The target is a peptidase M15A C-terminal domain-containing protein.

Target sequence: MKTKDSSVETKFHPLLTSLLFSFDAMYRKWGGEITITSGSEHTTRHGKTSLHYATPACAVDTRIWDVIVSKGSLAGTIIHAQEQYEALLVMRDLFCKREGIPSSWIDVILEKDHIHTEYQPKREGS

Starting nanobody, numbered sequentially along the chain: QVQLQESGGGLVQPGGSLRLSCAASGTISSNSTGGWYRQAPGKERELVASILGSIIPFYAESVEGRFTISRDNVKNTLYLQMNSLKPEDTAMYYCRDIRGKSWGQGTQVTVSS

All structures and binding outcomes described here are computed predictions, not measurements.

## Trial 1: T33N and F58N

The binder is altered by T33N in CDR1 and F58N in CDR2. The starting design has no reliable pose, so neither Thr33 nor Phe58 can be assigned a partner on the target. The predicted grip is loosened by the change, and the starting design remains the incumbent. The variant is just as hard to place, leaving no contacts to explain the difference.

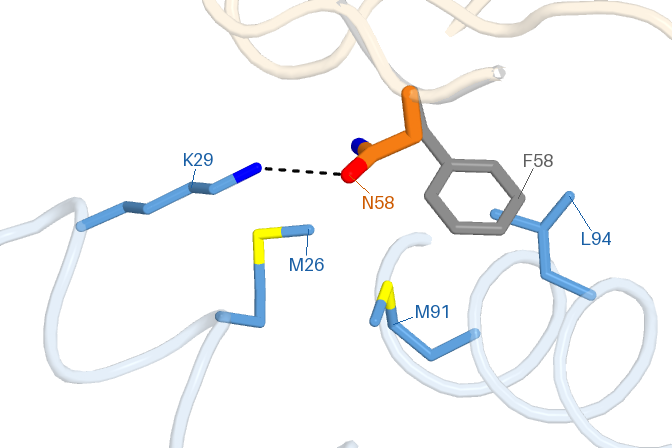
F58N near target Met26, Lys29, Met91 and Leu94, with the old binder laid onto the new pose (old side chain gray, new one orange, target residues blue). In every panel, a dashed line is a polar contact in that particular model; only those that persist from model to model count as bonds in the text.

## Trial 2: N31R

N31R replaces the binder's Asn31 in CDR1, whose contacts are likewise undefined. With arginine in place, the binder is predicted to bind better, and this variant becomes the incumbent. A credible pose emerges, in which Arg31 hydrogen-bonds to the backbone of target Ile78 and lies against target Glu83, forming a salt bridge. A long, positively charged side chain can reach both the carboxylate and the neighboring strand, which probably anchors the loop.

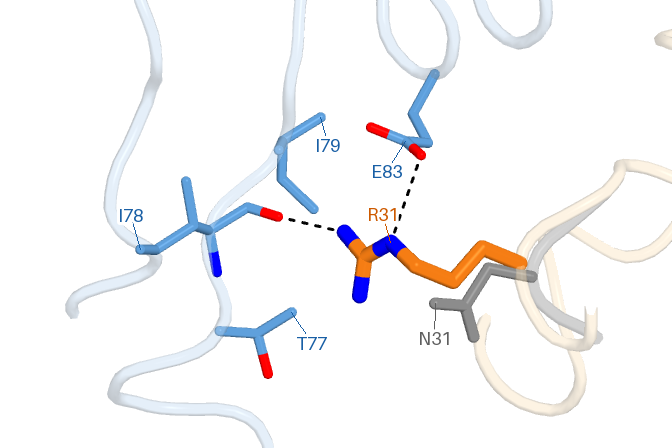
N31R beside target Thr77, Ile78, Ile79 and Glu83, with the old binder laid onto the new pose.

## Trial 3: R31H

R31H exchanges the arginine that links the binder to target Ile78 and Glu83. Given this replacement, the model expects diminished binding, and Arg31 is retained. The pose becomes uncertain again. Histidine, like the original asparagine, is shorter than arginine and mostly uncharged, so reach and charge both seem to matter here.

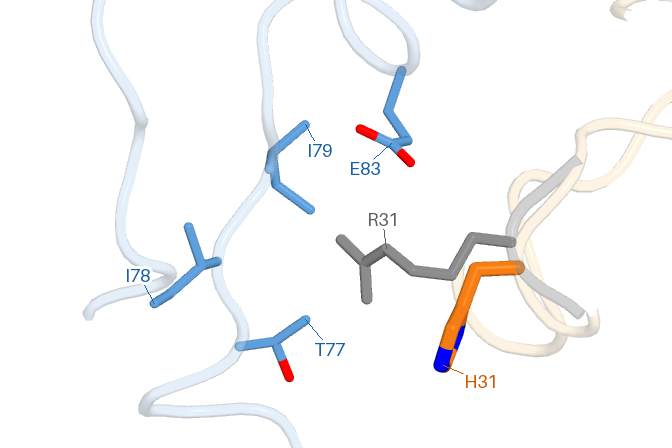
R31H with target Thr77, Ile78, Ile79 and Glu83.

## Trial 4: L52K and F58Q

Both replacements fall in CDR2, where Leu52 rests against target Glu83 and Phe58 covers target Met26, Met91 and Leu94. In the L52K and F58Q variant, predicted recognition of the target is far poorer, and the incumbent stands. No dependable pose survives. Polar glutamine should suit the hydrophobic patch badly, and lysine may be hard to accommodate despite the nearby glutamate, but their effects cannot be separated.

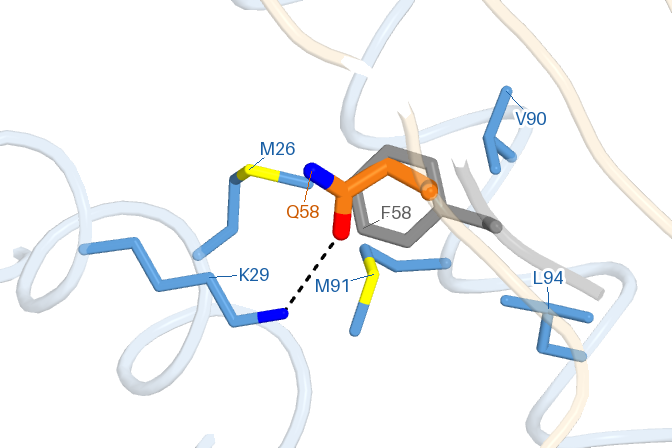
F58Q with target Met26, Lys29, Val90, Met91 and Leu94.

## Trial 5: F58I

F58I substitutes a branched aliphatic side chain for the ring that meets target Met26, Met91 and Leu94. The computed verdict is improved binding, and the replacement is carried forward. Ile58 contacts target Met26 and Val90, while binder Glu46 gains contact with target Lys97 and binder Ile56 with target Leu74. The smaller side chain, still hydrophobic, may let the surrounding surfaces settle closer together.

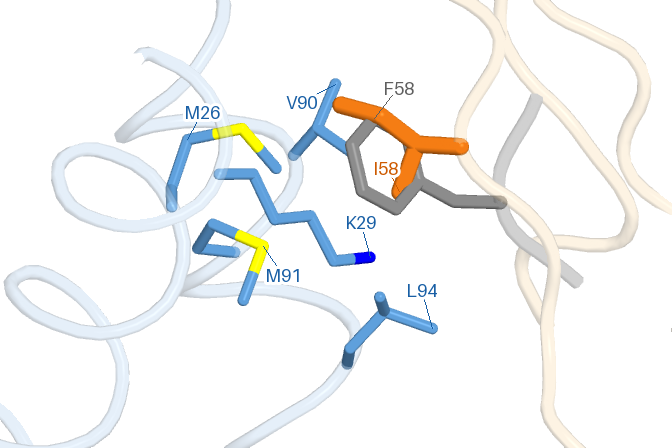
F58I among target Met26, Lys29, Val90, Met91 and Leu94.

## Trial 6: R99K

The binder's Arg99, in CDR3, lies against target Gln82 and Glu86 and forms salt bridges with Glu83 and Glu86. The model estimates that R99K diminishes binding, so arginine stays. Lys99 keeps only the Gln82 contact. Binder Leu52 now meets Glu86, but Thr33 loses its backbone hydrogen bond to that residue and Arg31 no longer packs against Glu83. Positive charge alone appears insufficient: the broad guanidinium group can span both carboxylates in a way that lysine's amine does not.

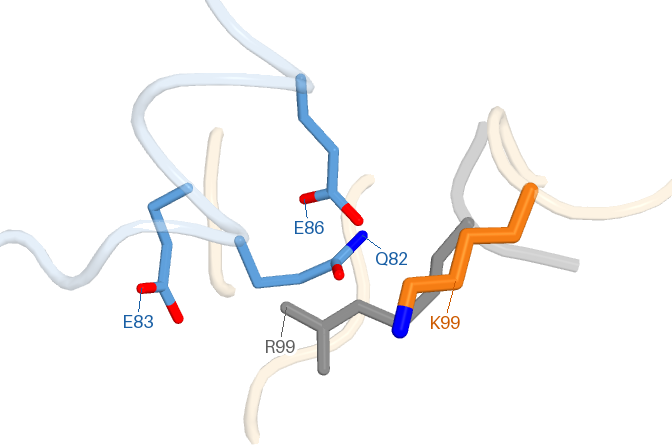
R99K with target Gln82, Glu83 and Glu86.

## Trial 7: L52I and I55K

The binder is altered by L52I and I55K in CDR2, where Leu52 now touches target Trp30 and Glu83, and Ile55 touches target Leu74. Its predicted grip is thereby tightened, and both replacements enter the incumbent.

Ile52 fits against target Glu83, Ala87 and Val90, whereas Lys55 only grazes Leu74 and Thr77. Binder Ile58 trades target Met26 for Met91, and both the Arg31 packing against Glu83 and the Thr33 backbone bond to Glu86 are lost. Isoleucine may fit the helix better, and lysine may suit a position at the rim of the interface, but neither is tested alone.

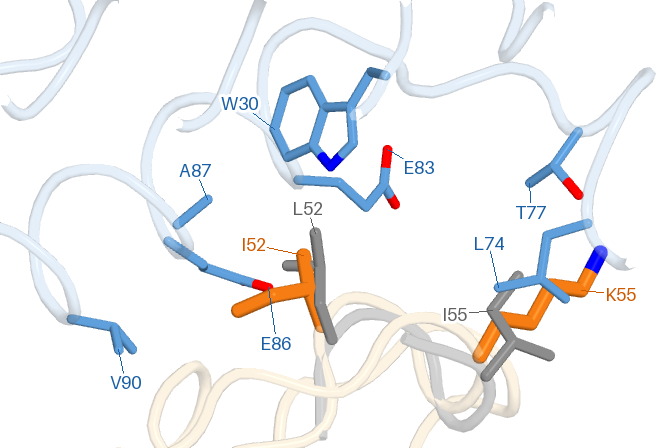
L52I and I55K with target Trp30, Leu74, Thr77, Glu83, Glu86, Ala87 and Val90.

## Trial 8: S32K and I58L

S32K changes a CDR1 serine that only brushes target Glu86, and I58L changes the isoleucine resting on target Val90 and Met91. With both in place, the binder is expected to bind less well, and neither is kept.

Lys32 finds no lasting partner, while Leu58 meets target Met26, Ala87 and Val90. Binder Arg31 loses its bonds to Ile78 and Glu83, and Lys55 pairs with Glu83 instead. Since leucine preserves hydrophobic contact, the displaced arginine is a plausible cause, though either replacement could be responsible.

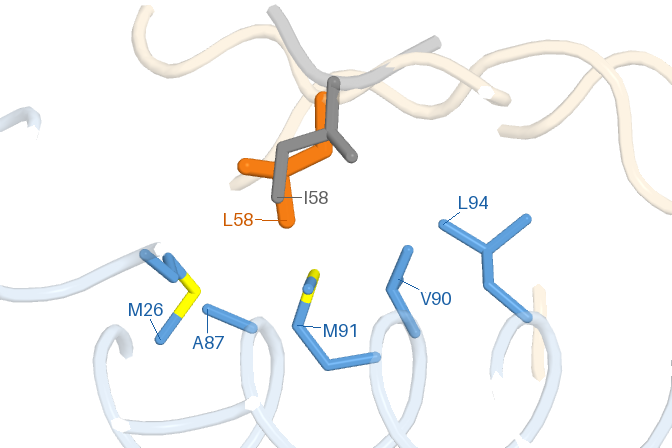
I58L with target Met26, Ala87, Val90, Met91 and Leu94.

## Trial 9: P57E and R99A

The binder's Pro57, in CDR2, makes only glancing contact with target Leu74, while Arg99 bridges target Glu83 and Glu86. Given P57E and R99A, the model expects weaker binding, and the incumbent is unchanged. Neither new residue holds on to the target, and binder Lys55 again takes over from Arg31, this time at both Ile78 and Glu83. Losing the Arg99 salt bridges is probably costly, as with lysine, but removing the proline may also contribute.

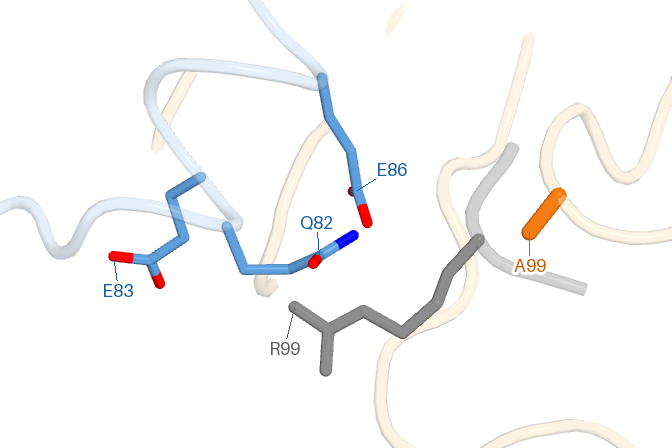
R99A with target Gln82, Glu83 and Glu86.

## Trial 10: P57M

P57M alone replaces the proline that skims target Leu74. In this variant, modelled recognition is poorer, so Pro57 stays. Met57 makes no stable contact, binder Lys55 once more supplants Arg31 at target Ile78 and Glu83, and Thr33 loses its packing against Glu86. The same exchange accompanies glutamate at position 57, which suggests that proline's rigid backbone helps position CDR2 even though its side chain touches little.

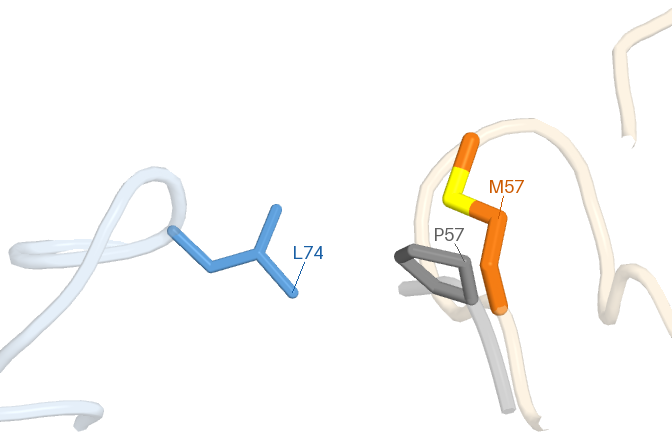
P57M near target Leu74.

## Trial 11: I58D and I98F

I58D replaces the CDR2 residue lying on target Val90 and Met91, and I98F replaces a CDR3 residue lying on target Glu86. The computed verdict is greatly worsened binding, and the pair is discarded.

Asp58 touches target Met26 and forms a salt bridge with Lys29, and Phe98 meets Val90. The whole pose shifts, however, and binder Arg31 loses its bonds to Ile78 and Glu83. A carboxylate is costly to bury against a hydrophobic patch, and the new salt bridge may not repay that cost, although this trial cannot apportion the loss.

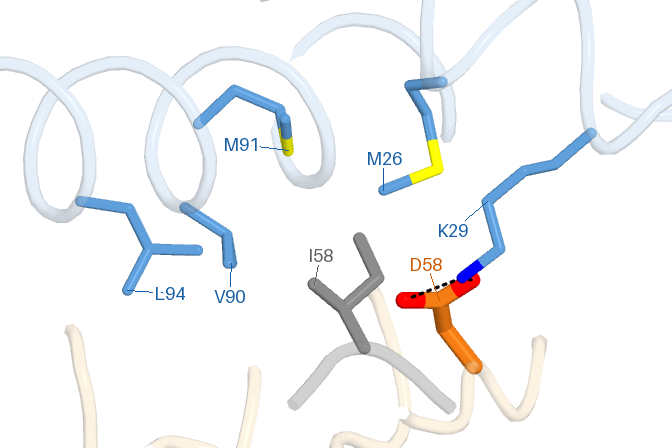
I58D with target Met26, Lys29, Val90, Met91 and Leu94.

## Trial 12: G53L and I98F

Here I98F, at the position touching target Glu86, is paired with G53L in CDR2, where glycine scarcely reaches target Glu83. The model estimates that the pair boosts binding, and it yields a new incumbent.

Leu53 rests against Glu83, and Phe98 spreads across target Glu86, Leu89 and Val90. Binder Arg31 regains its packing against Glu83, Thr33 recovers its backbone bond to Glu86, and Leu47 reaches target Asp93. In exchange, Ile52 leaves Glu83 and Val90, and Ile56 leaves target Ile79. The larger side chains probably fill space along the helix, though their separate shares are unknown. That Phe98 is accommodated here points to Asp58 as the likelier liability in the previous trial.

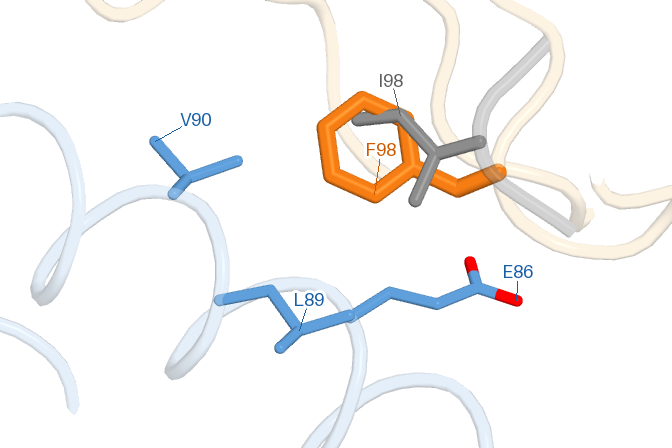
I98F against target Glu86, Leu89 and Val90.

## Trial 13: K101R

The binder is altered by K101R, at a CDR3 lysine with no persistent target contact. Its predicted grip stays about as it was, and the incumbent is retained. Arg101 also finds no partner, so arginine's advantage at positions 31 and 99 presumably depends on having carboxylates within reach.

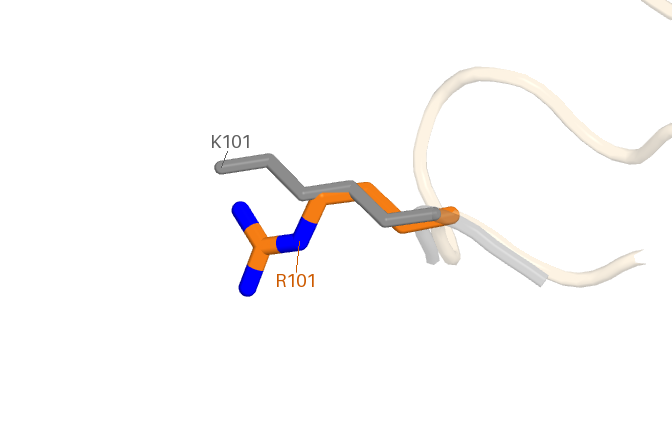
K101R, with no target residue close enough to be drawn.

## Trial 14: S30P

S30P replaces a CDR1 serine that does not engage the target. With proline in place, the binder is expected to bind about equally well, and Ser30 is kept. Pro30 likewise stays clear of the target, and the loop seems to tolerate a stiffer backbone beside Arg31.

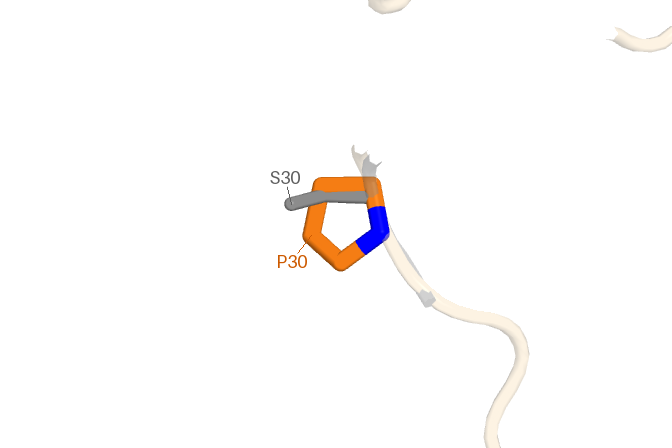
S30P, with no target residue near enough to be shown.

## Trial 15: S50A

S50A removes the hydroxyl from a CDR2 serine that sits against target Val90. Given this replacement, the model expects essentially unaltered binding, and it is not adopted. Ala50 keeps the Val90 contact, suggesting that the hydroxyl contributes little and that either small side chain fits.

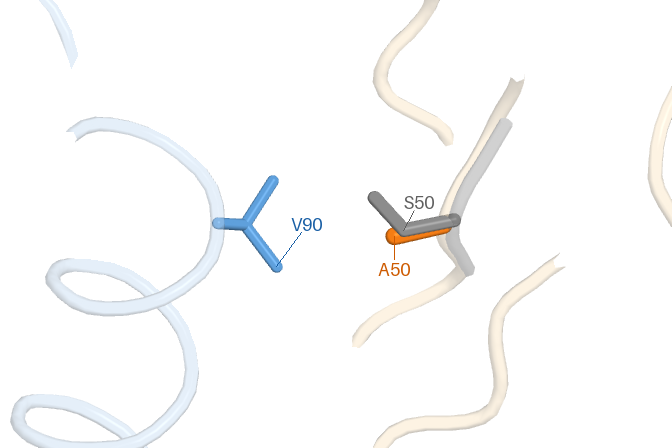
S50A beside target Val90.

## Trial 16: S54N

The binder's Ser54, in CDR2, has no stable partner on the target. In the S54N variant, predicted recognition is much the same, so the incumbent stands. Asn54 makes no lasting contact either, as would be expected for an exchange of polar residues outside the interface.

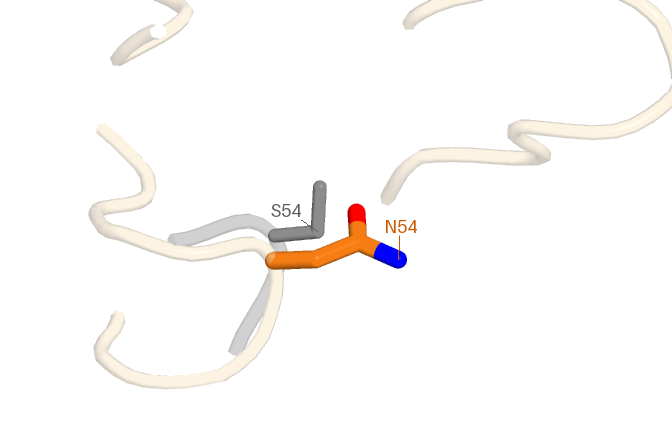
S54N, with no target residue close enough to appear.

## Trial 17: L53M

L53M replaces the CDR2 leucine that lies against target Glu83. The computed verdict is roughly steady binding, and Leu53 stays. Met53 keeps that contact and extends to target Thr77 and Ile79. The wider contact brings no clear gain, perhaps because ordering a more flexible side chain offsets it.

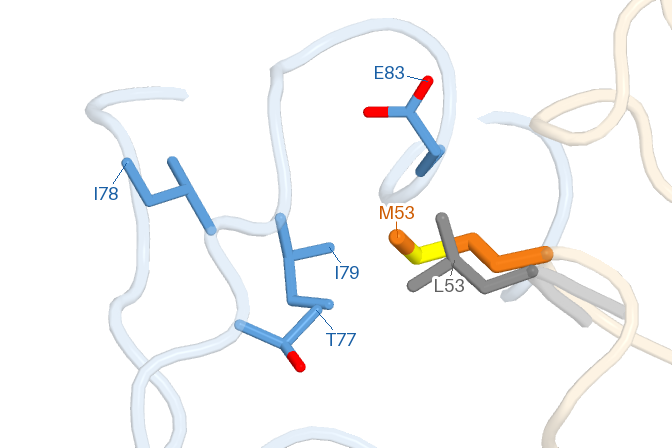
L53M with target Thr77, Ile78, Ile79 and Glu83.

## Trial 18: K55R

K55R changes the CDR2 lysine that, in the incumbent, rests on target Leu74. The model estimates that binding changes little, and lysine is retained. Arg55 makes the same contact, probably through the aliphatic stem that both residues share.

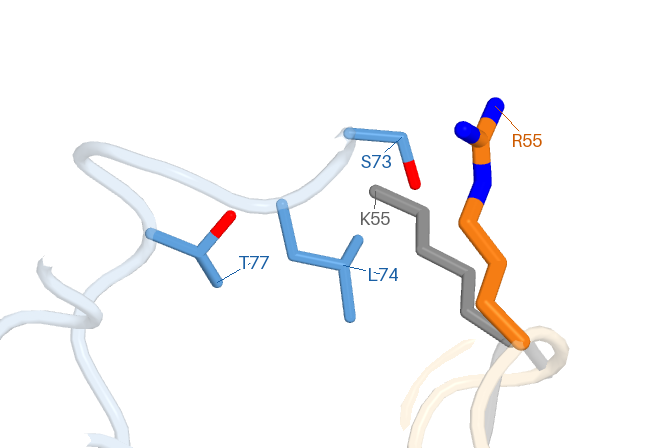
K55R with target Ser73, Leu74 and Thr77.

## What the predictions favor

The best design is the incumbent from trial 12, carrying N31R, L52I, G53L, I55K, F58I and I98F. It has a confidently modelled interface and is predicted to bind far better than the starting nanobody.

Final sequence: QVQLQESGGGLVQPGGSLRLSCAASGTISSRSTGGWYRQAPGKERELVASIILSKIPIYAESVEGRFTISRDNVKNTLYLQMNSLKPEDTAMYYCRDFRGKSWGQGTQVTVSS

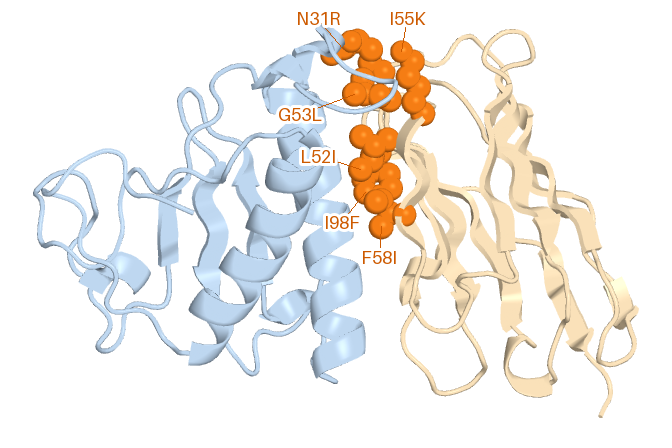
The final complex, with the target pale blue, the binder pale orange and side chains that differ from the start as orange spheres.

The predictions favor a binder that follows the target helix from Gln82 to Lys97 and matches its changing chemistry. At the acidic end, target Glu83 and Glu86 call for arginine: binder Arg99 bridges both, while Arg31 joins Glu83 to the Ile78 backbone. Binder Thr33 adds hydrogen bonds to Glu86, and Leu53, for which methionine serves about as well, lies against Glu83.

The middle of the site, formed by target Met26, Ala87, Leu89, Val90 and Leu94, favors hydrophobic partners. These are binder Ile52, Ile58, Phe98 and framework Leu47, with a small residue at position 50. Isoleucine is preferred to phenylalanine at 58, whereas the choices at 52, 53 and 98 gained their places only in paired replacements. At the edges, binder Lys55 and Ile56 cover target Leu74, and framework Tyr37 and Glu46 make a hydrogen bond to Asp93 and a salt bridge to Lys97, although Ile56 and the framework residues are never varied.

The predictions argue against shortening Arg31, exchanging Arg99 even for lysine, or removing Pro57. Polar or acidic residues at position 58 also appear only in poorer variants, though always beside a second replacement. The changes tried at binder positions 30, 54 and 101, which make no steady contact with the target, offer little predicted benefit.